# Minibinder design against a CBS domain-containing protein

The target is a CBS domain-containing protein from Gammaproteobacteria.

Target sequence: MESLKVKDYMNVRPVTFTESLSLSAALDKLLTAKQIGGPVINEHKQVVGFISEQDMIHKLLKVGYHCQDSHTVSECMQTDVLTVSGEDTIIVLAETMTGQKPKIYPVVDDGRLVGVITRRDVLTAISNQIGACFKHPL

Starting binder sequence: MKKRSRRERRRERRRYLRFLLRLFWRLLKEFRNDEDGADDPEFPERLERLKMEFEKMLAEMERQ

A model of the two together, with the target as the first chain:
């Protein structure tokens, strides 16, 4: 019986941020990558925060256009970040994603970021498993 | 530990599929109510395909 693992469905090359990155550069990075948010990591690839498009836009509107260079990712990132392991099962993650839980989770192994996984990735994994059960008896 | 019979494996597969379909529909409902996933035009087709595949499998298992 196959176990669906986070590492098998995660995005292994997400766009990431650093605490010192300017908000204007971070927003450009998010928009170019077409990501709604991403993990903030330190020099050891440890997750220290999470920042979204909404967080950056809200901050930029508040401080005005002219002062963008003086504000950084650390000033608007979320620091209470829920993460998962690459060895976690998709089914367990899916069960915890119901309600008002995050849409995207950083994946951390050995204290370092190894990817991100989204609701769409989880749906894809479950859909594939349903298809496999239809095509191949256990 | 004894080997599972063919009938036992089919029953376990049906339970697992039912569980997966309930979980999938719950997640799709959550995704659809999300502002980022609202009005996905592929959602009804994906749901209908999964329903049809599930019904085919149940019918085949009942014949055996």
């Amino acid at each position: 019986m196959e176990s669906l693992k986070v590492k098998d469905y995660m995005n292994v090359r997400p766009v990431t941020f650093t605490e010192s990155l300017s908000l204007s550069a971070a927003l450009d990075k998010l928009l170019t990558a077409k990501q709604i948010g991403g993990p903030v990591i330190n020099e050891h690839k440890q997750v220290v925060g999470f920042i979204s498009e909404q967080d950056m836009i809200h901050k930029l509107l508040k401080v005005g256009y002219h002062c963008q260079d003086s504000h950084t990712v650390s000033e608007c990132m979320q620091t209470d970040v829920l993460t998962v392991s690459g060895e976690d099962t998709i089914i367990v993650l899916a069960e915890t994603m119901t309600g008002q839980k995050p849409k995207i989770y950083p994946v951390v192994d050995d204290g370092r970021l190894v990817g991100v996984i989204t609701r769409r990735d989880v749906l894809t994994a479950i859909s594939n498993q349903i298809g496999a059960c239809f095509k191949h008896p256990l | 530990m004894k080997k599972r019979s063919r009938r036992e494996r089919r029953r376990e597969r049906r339970r697992y599929l039912r569980f997966l379909l309930r979980l999938f529909w719950r997640l799709l409902k959550e995704f659809r109510n999300d502002e980022d996933g609202a009005d996905d035009p592929e959602f009804p087709e994906r749901l209908e395909r999964l329903k049809m595949e599930f019904e085919k499998m149940l019918a085949e298992m009942e014949r055996q």

All structures and outcomes here are computed predictions, and no binding has been measured.

## The binder's two helices

Trial 1 changes Arg9 to Glu, Leu17 to Tyr and Leu27 to Phe in the binder's first helix, and Leu50 to Tyr in its second. The variant scores about level with the starting design, which remains the parent sequence. Neither is placed reliably on the target, so there are no contacts to compare.

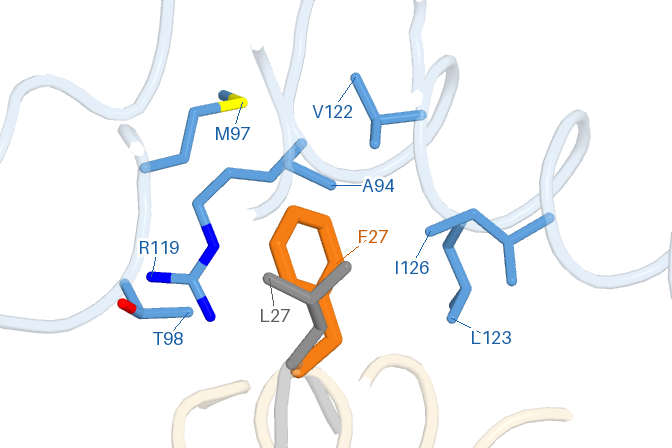
Leu27 to Phe near target Met97, Val122 and Leu123, with the old side chain gray, the new one orange and target residues blue. The close-ups each come from a single predicted structure, whose polar contacts are dashed; the text follows the consensus of the predictions, so the two can differ.

Trial 2 changes Leu20 to Phe, Phe24 to Ile and Asp34 to Trp, all in the first helix. The result is inferior by the score and is dropped. The binder's position is still uncertain, so contacts cannot explain the decline.

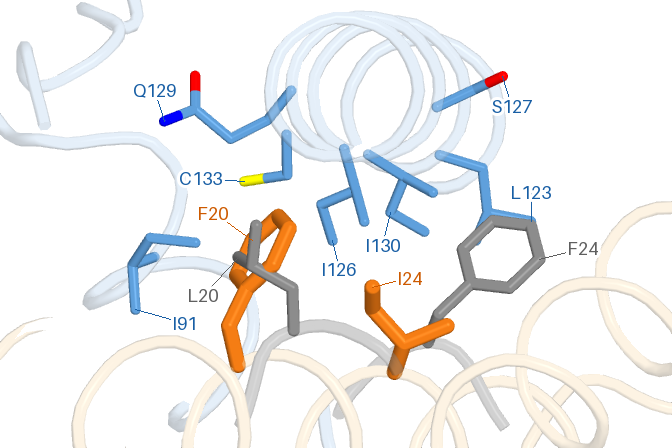
Leu20 to Phe and Phe24 to Ile, with target Leu123, Ile126, Gln129 and Ile130.

In trial 3, Met57 to Arg in the second helix gives a far better predicted binder, which becomes the parent sequence. A well-defined complex appears, with Arg57 lying against target Phe134. Arginine's flat, positively charged end suits an aromatic ring and may help anchor the helix, although one contact does not fully explain so large a change.

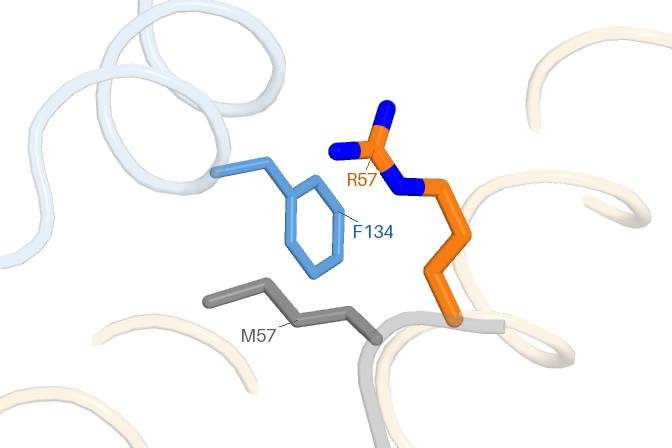
Met57 to Arg beside target Phe134, with the old binder laid onto the new pose.

## Along the target's C-terminal helix

Trial 4 changes Phe24 to Tyr, and the variant scores below the parent sequence, so Phe stays. Both rings touch target Leu123, Ile126, Ser127 and Ile130, but with Tyr, binder Phe19 and Leu23 lose target Glu95, and binder Arg26 loses target Thr98. The added hydroxyl probably fits this largely nonpolar site badly and shifts the first helix.

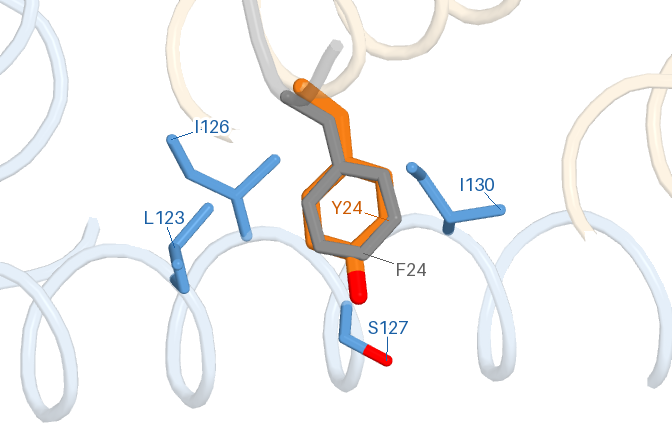
Phe24 to Tyr among target Leu123, Ile126, Ser127 and Ile130.

Trial 5 combines Arg13 to Leu and Arg26 to Ala in the first helix with Leu47 to Gln and Leu50 to Phe in the second. It scores far below the parent sequence and is discarded. Before the edits, Arg26 rests on target Thr98 and Leu47 on target Leu123, while Arg13 grazes target Cys133, His136 and Pro137, and Leu50 grazes target Ser127. Afterwards no dependable binding position remains. Shortening residue 26 or making residue 47 polar could weaken the packing, but no edit is isolated.

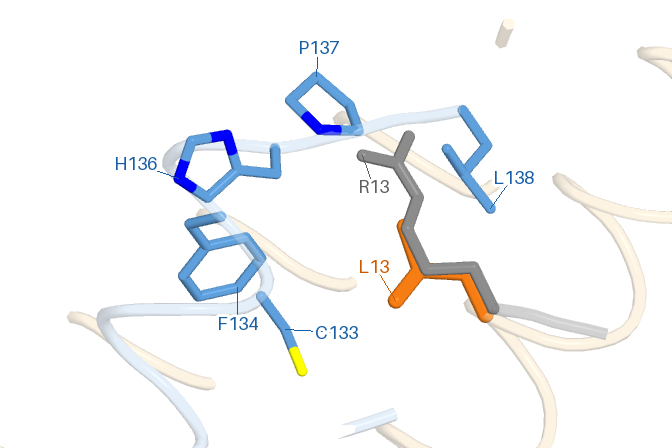
Arg13 to Leu near target Cys133, Phe134, His136, Pro137 and Leu138.

Leu20 to Trp, in trial 6, yields a poorer predicted binder and is not kept. Leu20 fits against target Gln129 and Ile130, whereas with Trp the binder's placement becomes uncertain. The indole is probably too bulky for this space.

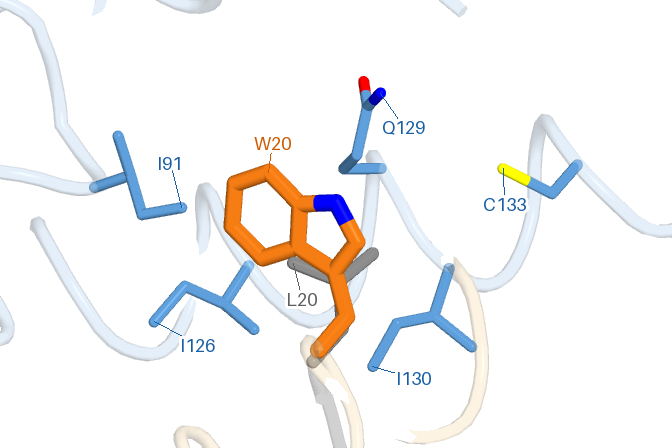
Leu20 to Trp, with target Ile91, Ile126, Gln129, Ile130 and Cys133.

Trial 7 changes Phe43 to Ile in the second helix. The variant is inferior by the score, and Phe is retained. Phe43 spans target Arg120 and Leu123, while Ile reaches only Arg120. Binder Glu30 also loses its salt bridge to target Arg119, and binder Phe31 its contact with target Arg120. New hydrogen bonds elsewhere, including one from binder Arg13 to the backbone of target Cys133, do not compensate. A broad ring seems to fill this site better than a short, branched chain.

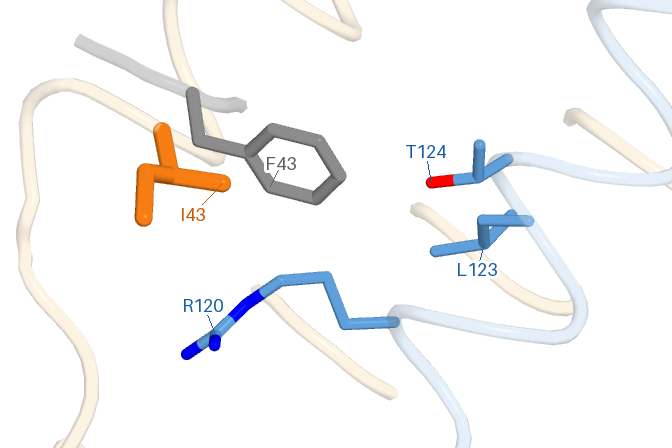
Phe43 to Ile beside target Arg120, Leu123 and Thr124.

In trial 8, Leu50 to Arg scores above the parent sequence and is carried forward. Leu50 only brushes target Ser127, whereas Arg50 forms a hydrogen bond with it. A long hydrogen-bond donor appears to suit this small polar residue better than a hydrocarbon side chain does.

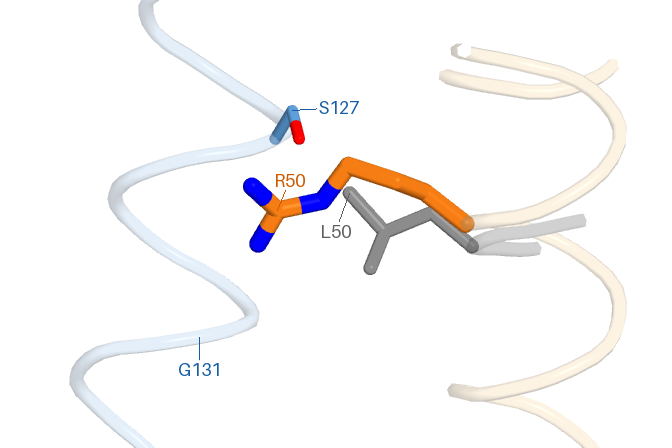
Leu50 to Arg near target Ser127 and Gly131.

## The rim and the flanks of the interface

Trial 9 changes Phe19 to His in the first helix. The score is essentially unchanged, and Phe stays. Phe19 lies against target Ile91 and Glu95, while His gives up Ile91 and hydrogen bonds to Glu95. Nearby, binder Leu20 picks up target Ile91 and binder Leu23 loses target Ile126. Packing and polar contact seem to trade about evenly here.

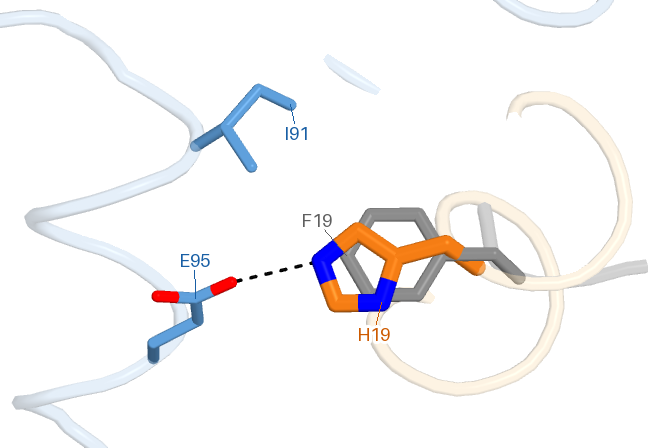
Phe19 to His beside target Ile91 and Glu95.

Arg13 to Asn, in trial 10, is neither superior nor inferior by the score and is not adopted. Both side chains touch target Pro137, and the hydrogen bond moves from that residue's backbone to the backbone of target Leu138. Binder Asp36 gains a salt bridge to target Arg119 without evident benefit. The target's tail apparently does not require a positive charge at binder position 13.

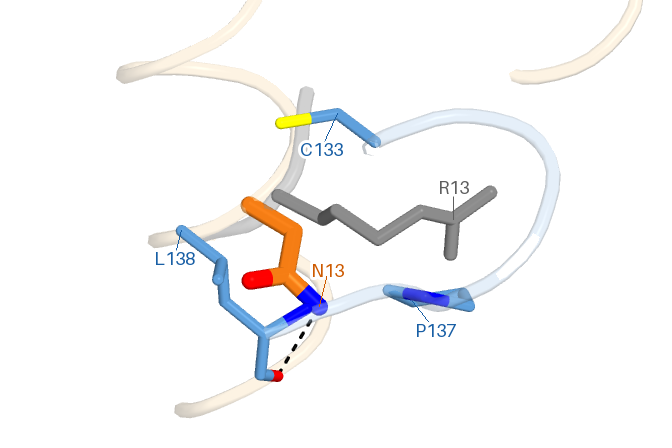
Arg13 to Asn near target Cys133, Pro137 and Leu138.

Trial 11 makes four edits: Phe19 to Tyr, Asp34 to Asn, Phe54 to Ile and Arg57 to Pro. The variant is a much poorer predicted binder and is rejected. The complex is no longer well defined. In the parent sequence, Phe19 touches target Ile91 and Glu95, Asp34 pairs with target Arg119, Phe54 covers target Ile130, Gly131 and Phe134, and Arg57 meets that same Phe134. The edits remove a charge, shrink a large hydrophobic side chain and put a helix-breaking proline in the second helix, and any of these could contribute.

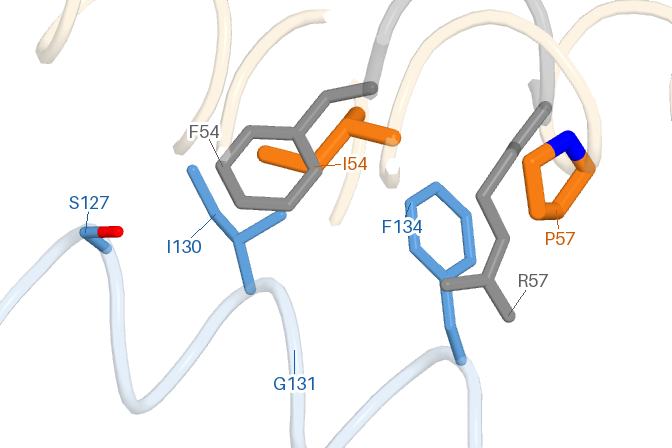
Phe54 to Ile and Arg57 to Pro, with target Ser127, Ile130, Gly131 and Phe134.

Trial 12 changes Leu28 to Phe, Phe31 to His and Phe43 to Asp. It is greatly inferior by the score, and none of the edits is kept. All three original side chains contact target Leu123, and both phenylalanines also reach target Arg120. In the variant, Phe28 only skims Leu123 and Asp43 makes no lasting contact. His31 keeps Leu123 and hydrogen bonds to target Arg119. Binder Leu47 also loses target Leu123, which suggests that the edits together break up the hydrophobic cluster around it.

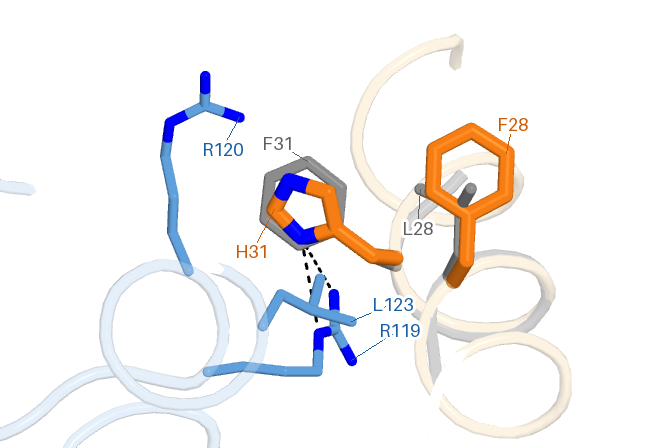
Phe31 to His and Leu28 to Phe, with target Arg119, Arg120 and Leu123.

Trial 13 introduces Arg9 to Lys, Leu17 to Ile, Phe31 to Tyr and Glu53 to Asp. This is a better predicted binder, and it becomes the parent sequence. Binder positions 9 and 53 have no stable target contact before or after. Ile17 keeps target Cys133 and Phe134 but loses Ile130, and Tyr31 keeps target Arg120 and Leu123. Elsewhere, binder Arg26 gains a hydrogen bond to target Thr98, and binder Asp36 a salt bridge to target Arg119. These conservative edits may adjust the fit, but the contacts do not show which matters.

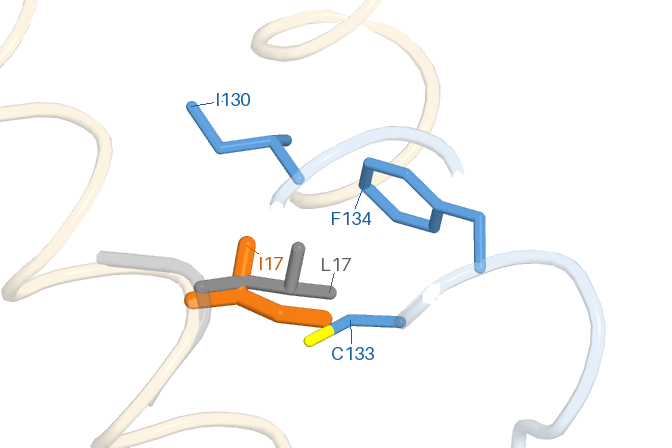
Leu17 to Ile beside target Ile130, Cys133 and Phe134.

Trial 14 changes Arg13 to Leu and Trp25 to Arg in the first helix, and Asp36 to Glu in the loop. The variant is superior by the score, and all three edits are carried forward. Arg13 hydrogen bonds to the backbone of target His136 and touches Pro137 and Leu138, whereas Leu13 nestles against target Cys133 and Pro137. Glu36 keeps the salt bridge to target Arg119, loses the one to Lys103 and reaches target Ile36. Binder position 25 stays clear of the target, so Arg may simply suit it better than an exposed Trp. The gain cannot be assigned to one edit, but it suggests that Leu13 alone does not account for trial 5.

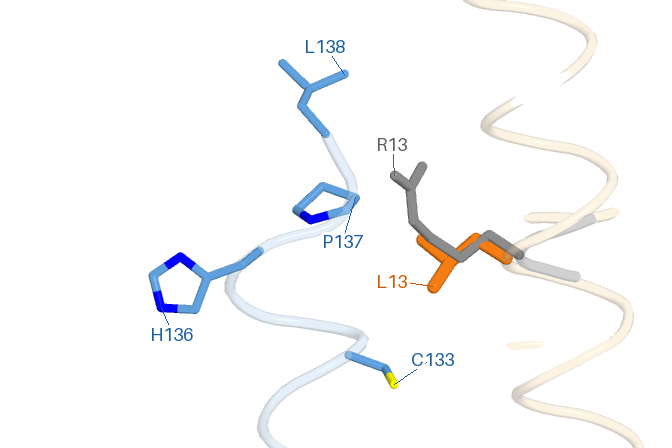
Arg13 to Leu near target Cys133, His136, Pro137 and Leu138.

## The loop and the helices on either side

In trial 15, Asp39 to Thr scores on a par with the parent sequence, which is retained. Asp39, in the loop, has only a glancing contact with target Lys34, and Thr has no persistent one. Binder Leu21 gains target Ile130. The charge at binder position 39 appears to contribute little.

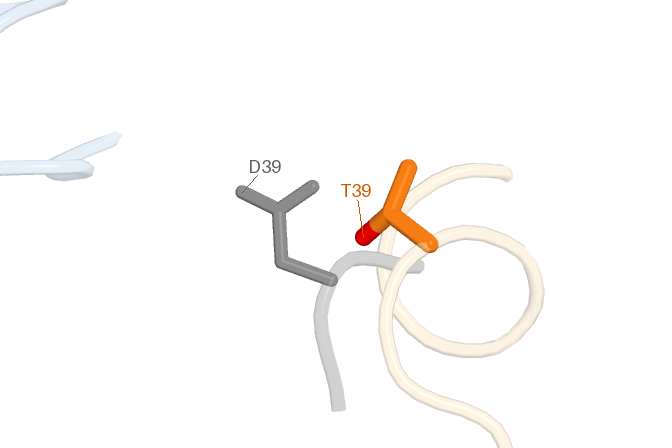
Asp39 to Thr, with the old binder laid onto the new pose and no target residue close enough to draw.

Trial 16 changes Tyr31 to Leu and gives a comparable predicted binder, so Tyr stays. Leu keeps target Leu123 and touches target Arg119 in place of Arg120. Binder Leu28 and Phe43 lose target Leu123, while binder Arg46 is no longer close to the similarly charged target Arg120. Relief of that repulsion may offset the lost packing, and a ring seems optional at position 31.

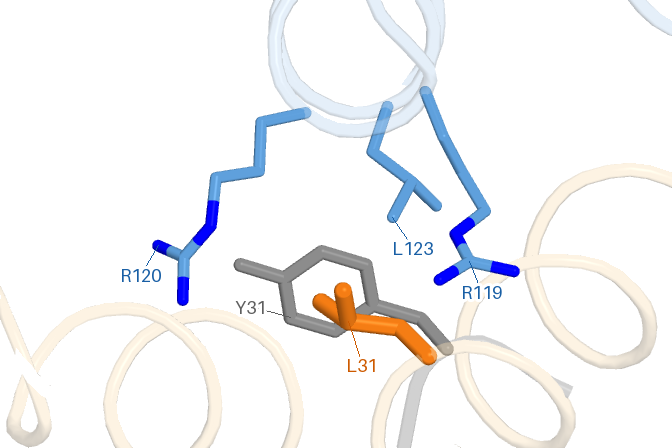
Tyr31 to Leu beside target Arg119, Arg120 and Leu123.

Phe54 to Leu, in trial 17, scores below the parent sequence and is dropped. Phe54 extends across target Ser127, Ile130, Gly131 and Phe134, but Leu reaches only Ile130 and Phe134. Binder Phe24 also loses target Ile130. Glycine leaves a shallow hollow on a helix, which a flat ring probably covers better than leucine can.

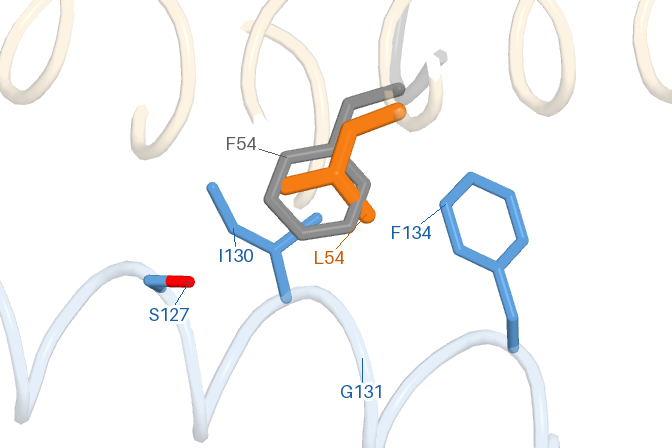
Phe54 to Leu, with target Ser127, Ile130, Gly131 and Phe134.

Trial 18 changes Leu28 to Lys, Tyr31 to Glu, Glu36 to Gln and Arg50 to Thr. The result is a far poorer predicted binder and is not kept. Glu31 forms salt bridges with target Arg119 and Arg120, and binder Asp39 also pairs with Arg120. However, Lys28 retains little contact with target Leu123, Gln36 loses the salt bridge to target Arg119, and Thr50 loses the hydrogen bond to target Ser127. Binder Phe24 also parts from target Ser127 and Ile130. The new charge pairs seem unable to make up for these combined losses.

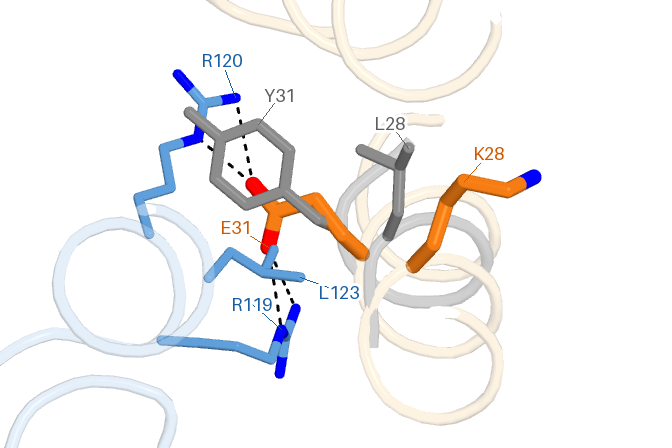
Tyr31 to Glu and Leu28 to Lys, with target Arg119, Arg120 and Leu123.

## The interface as a whole

The best design overall comes from trial 14. It scores far above the starting design and has a confidently predicted interface. It carries Arg9 to Lys, Arg13 to Leu, Leu17 to Ile, Trp25 to Arg, Phe31 to Tyr, Asp36 to Glu, Leu50 to Arg, Glu53 to Asp and Met57 to Arg.

Final binder sequence: MKKRSRREKRRELRRYIRFLLRLFRRLLKEYRNDEEGADDPEFPERLERRKMDFEKRLAEMERQ

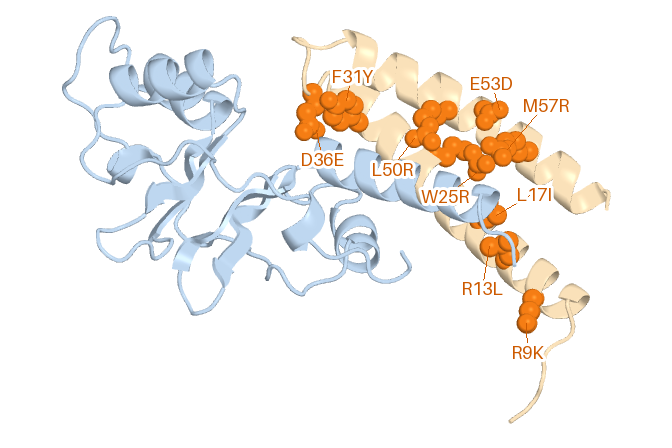
The final complex, with the target pale blue, the binder pale orange and the side chains that differ from the start as orange spheres.

The predictions favor a hydrophobic binder face along target Leu123, Ile126, Ile130 and Phe134. Single edits support Leu over Trp at binder position 20, and Phe at positions 24, 43 and 54 over Tyr, Ile and Leu respectively. Binder Leu23, Leu27, Leu28 and Leu47 complete this face, though none is tested alone.

Beside that face, the predictions favor Arg at binder position 57, against target Phe134, and at position 50, where it hydrogen bonds to target Ser127. Binder Asp34, Glu36 and Asp40 meet the basic patch of target Lys103, Arg119 and Arg120, an arrangement supported mainly by the modelled contacts. Binder positions 13, 19, 31 and 39 each accept a substitution with little change.

The changes to avoid, by these predictions, are extra bulk at binder position 20, a hydroxyl at 24 and smaller aliphatic side chains at 43 or 54. Combinations that put proline in the second helix, or replace hydrophobic side chains around target Leu123 with polar or charged ones, also score far below their parent sequences, even when new salt bridges form.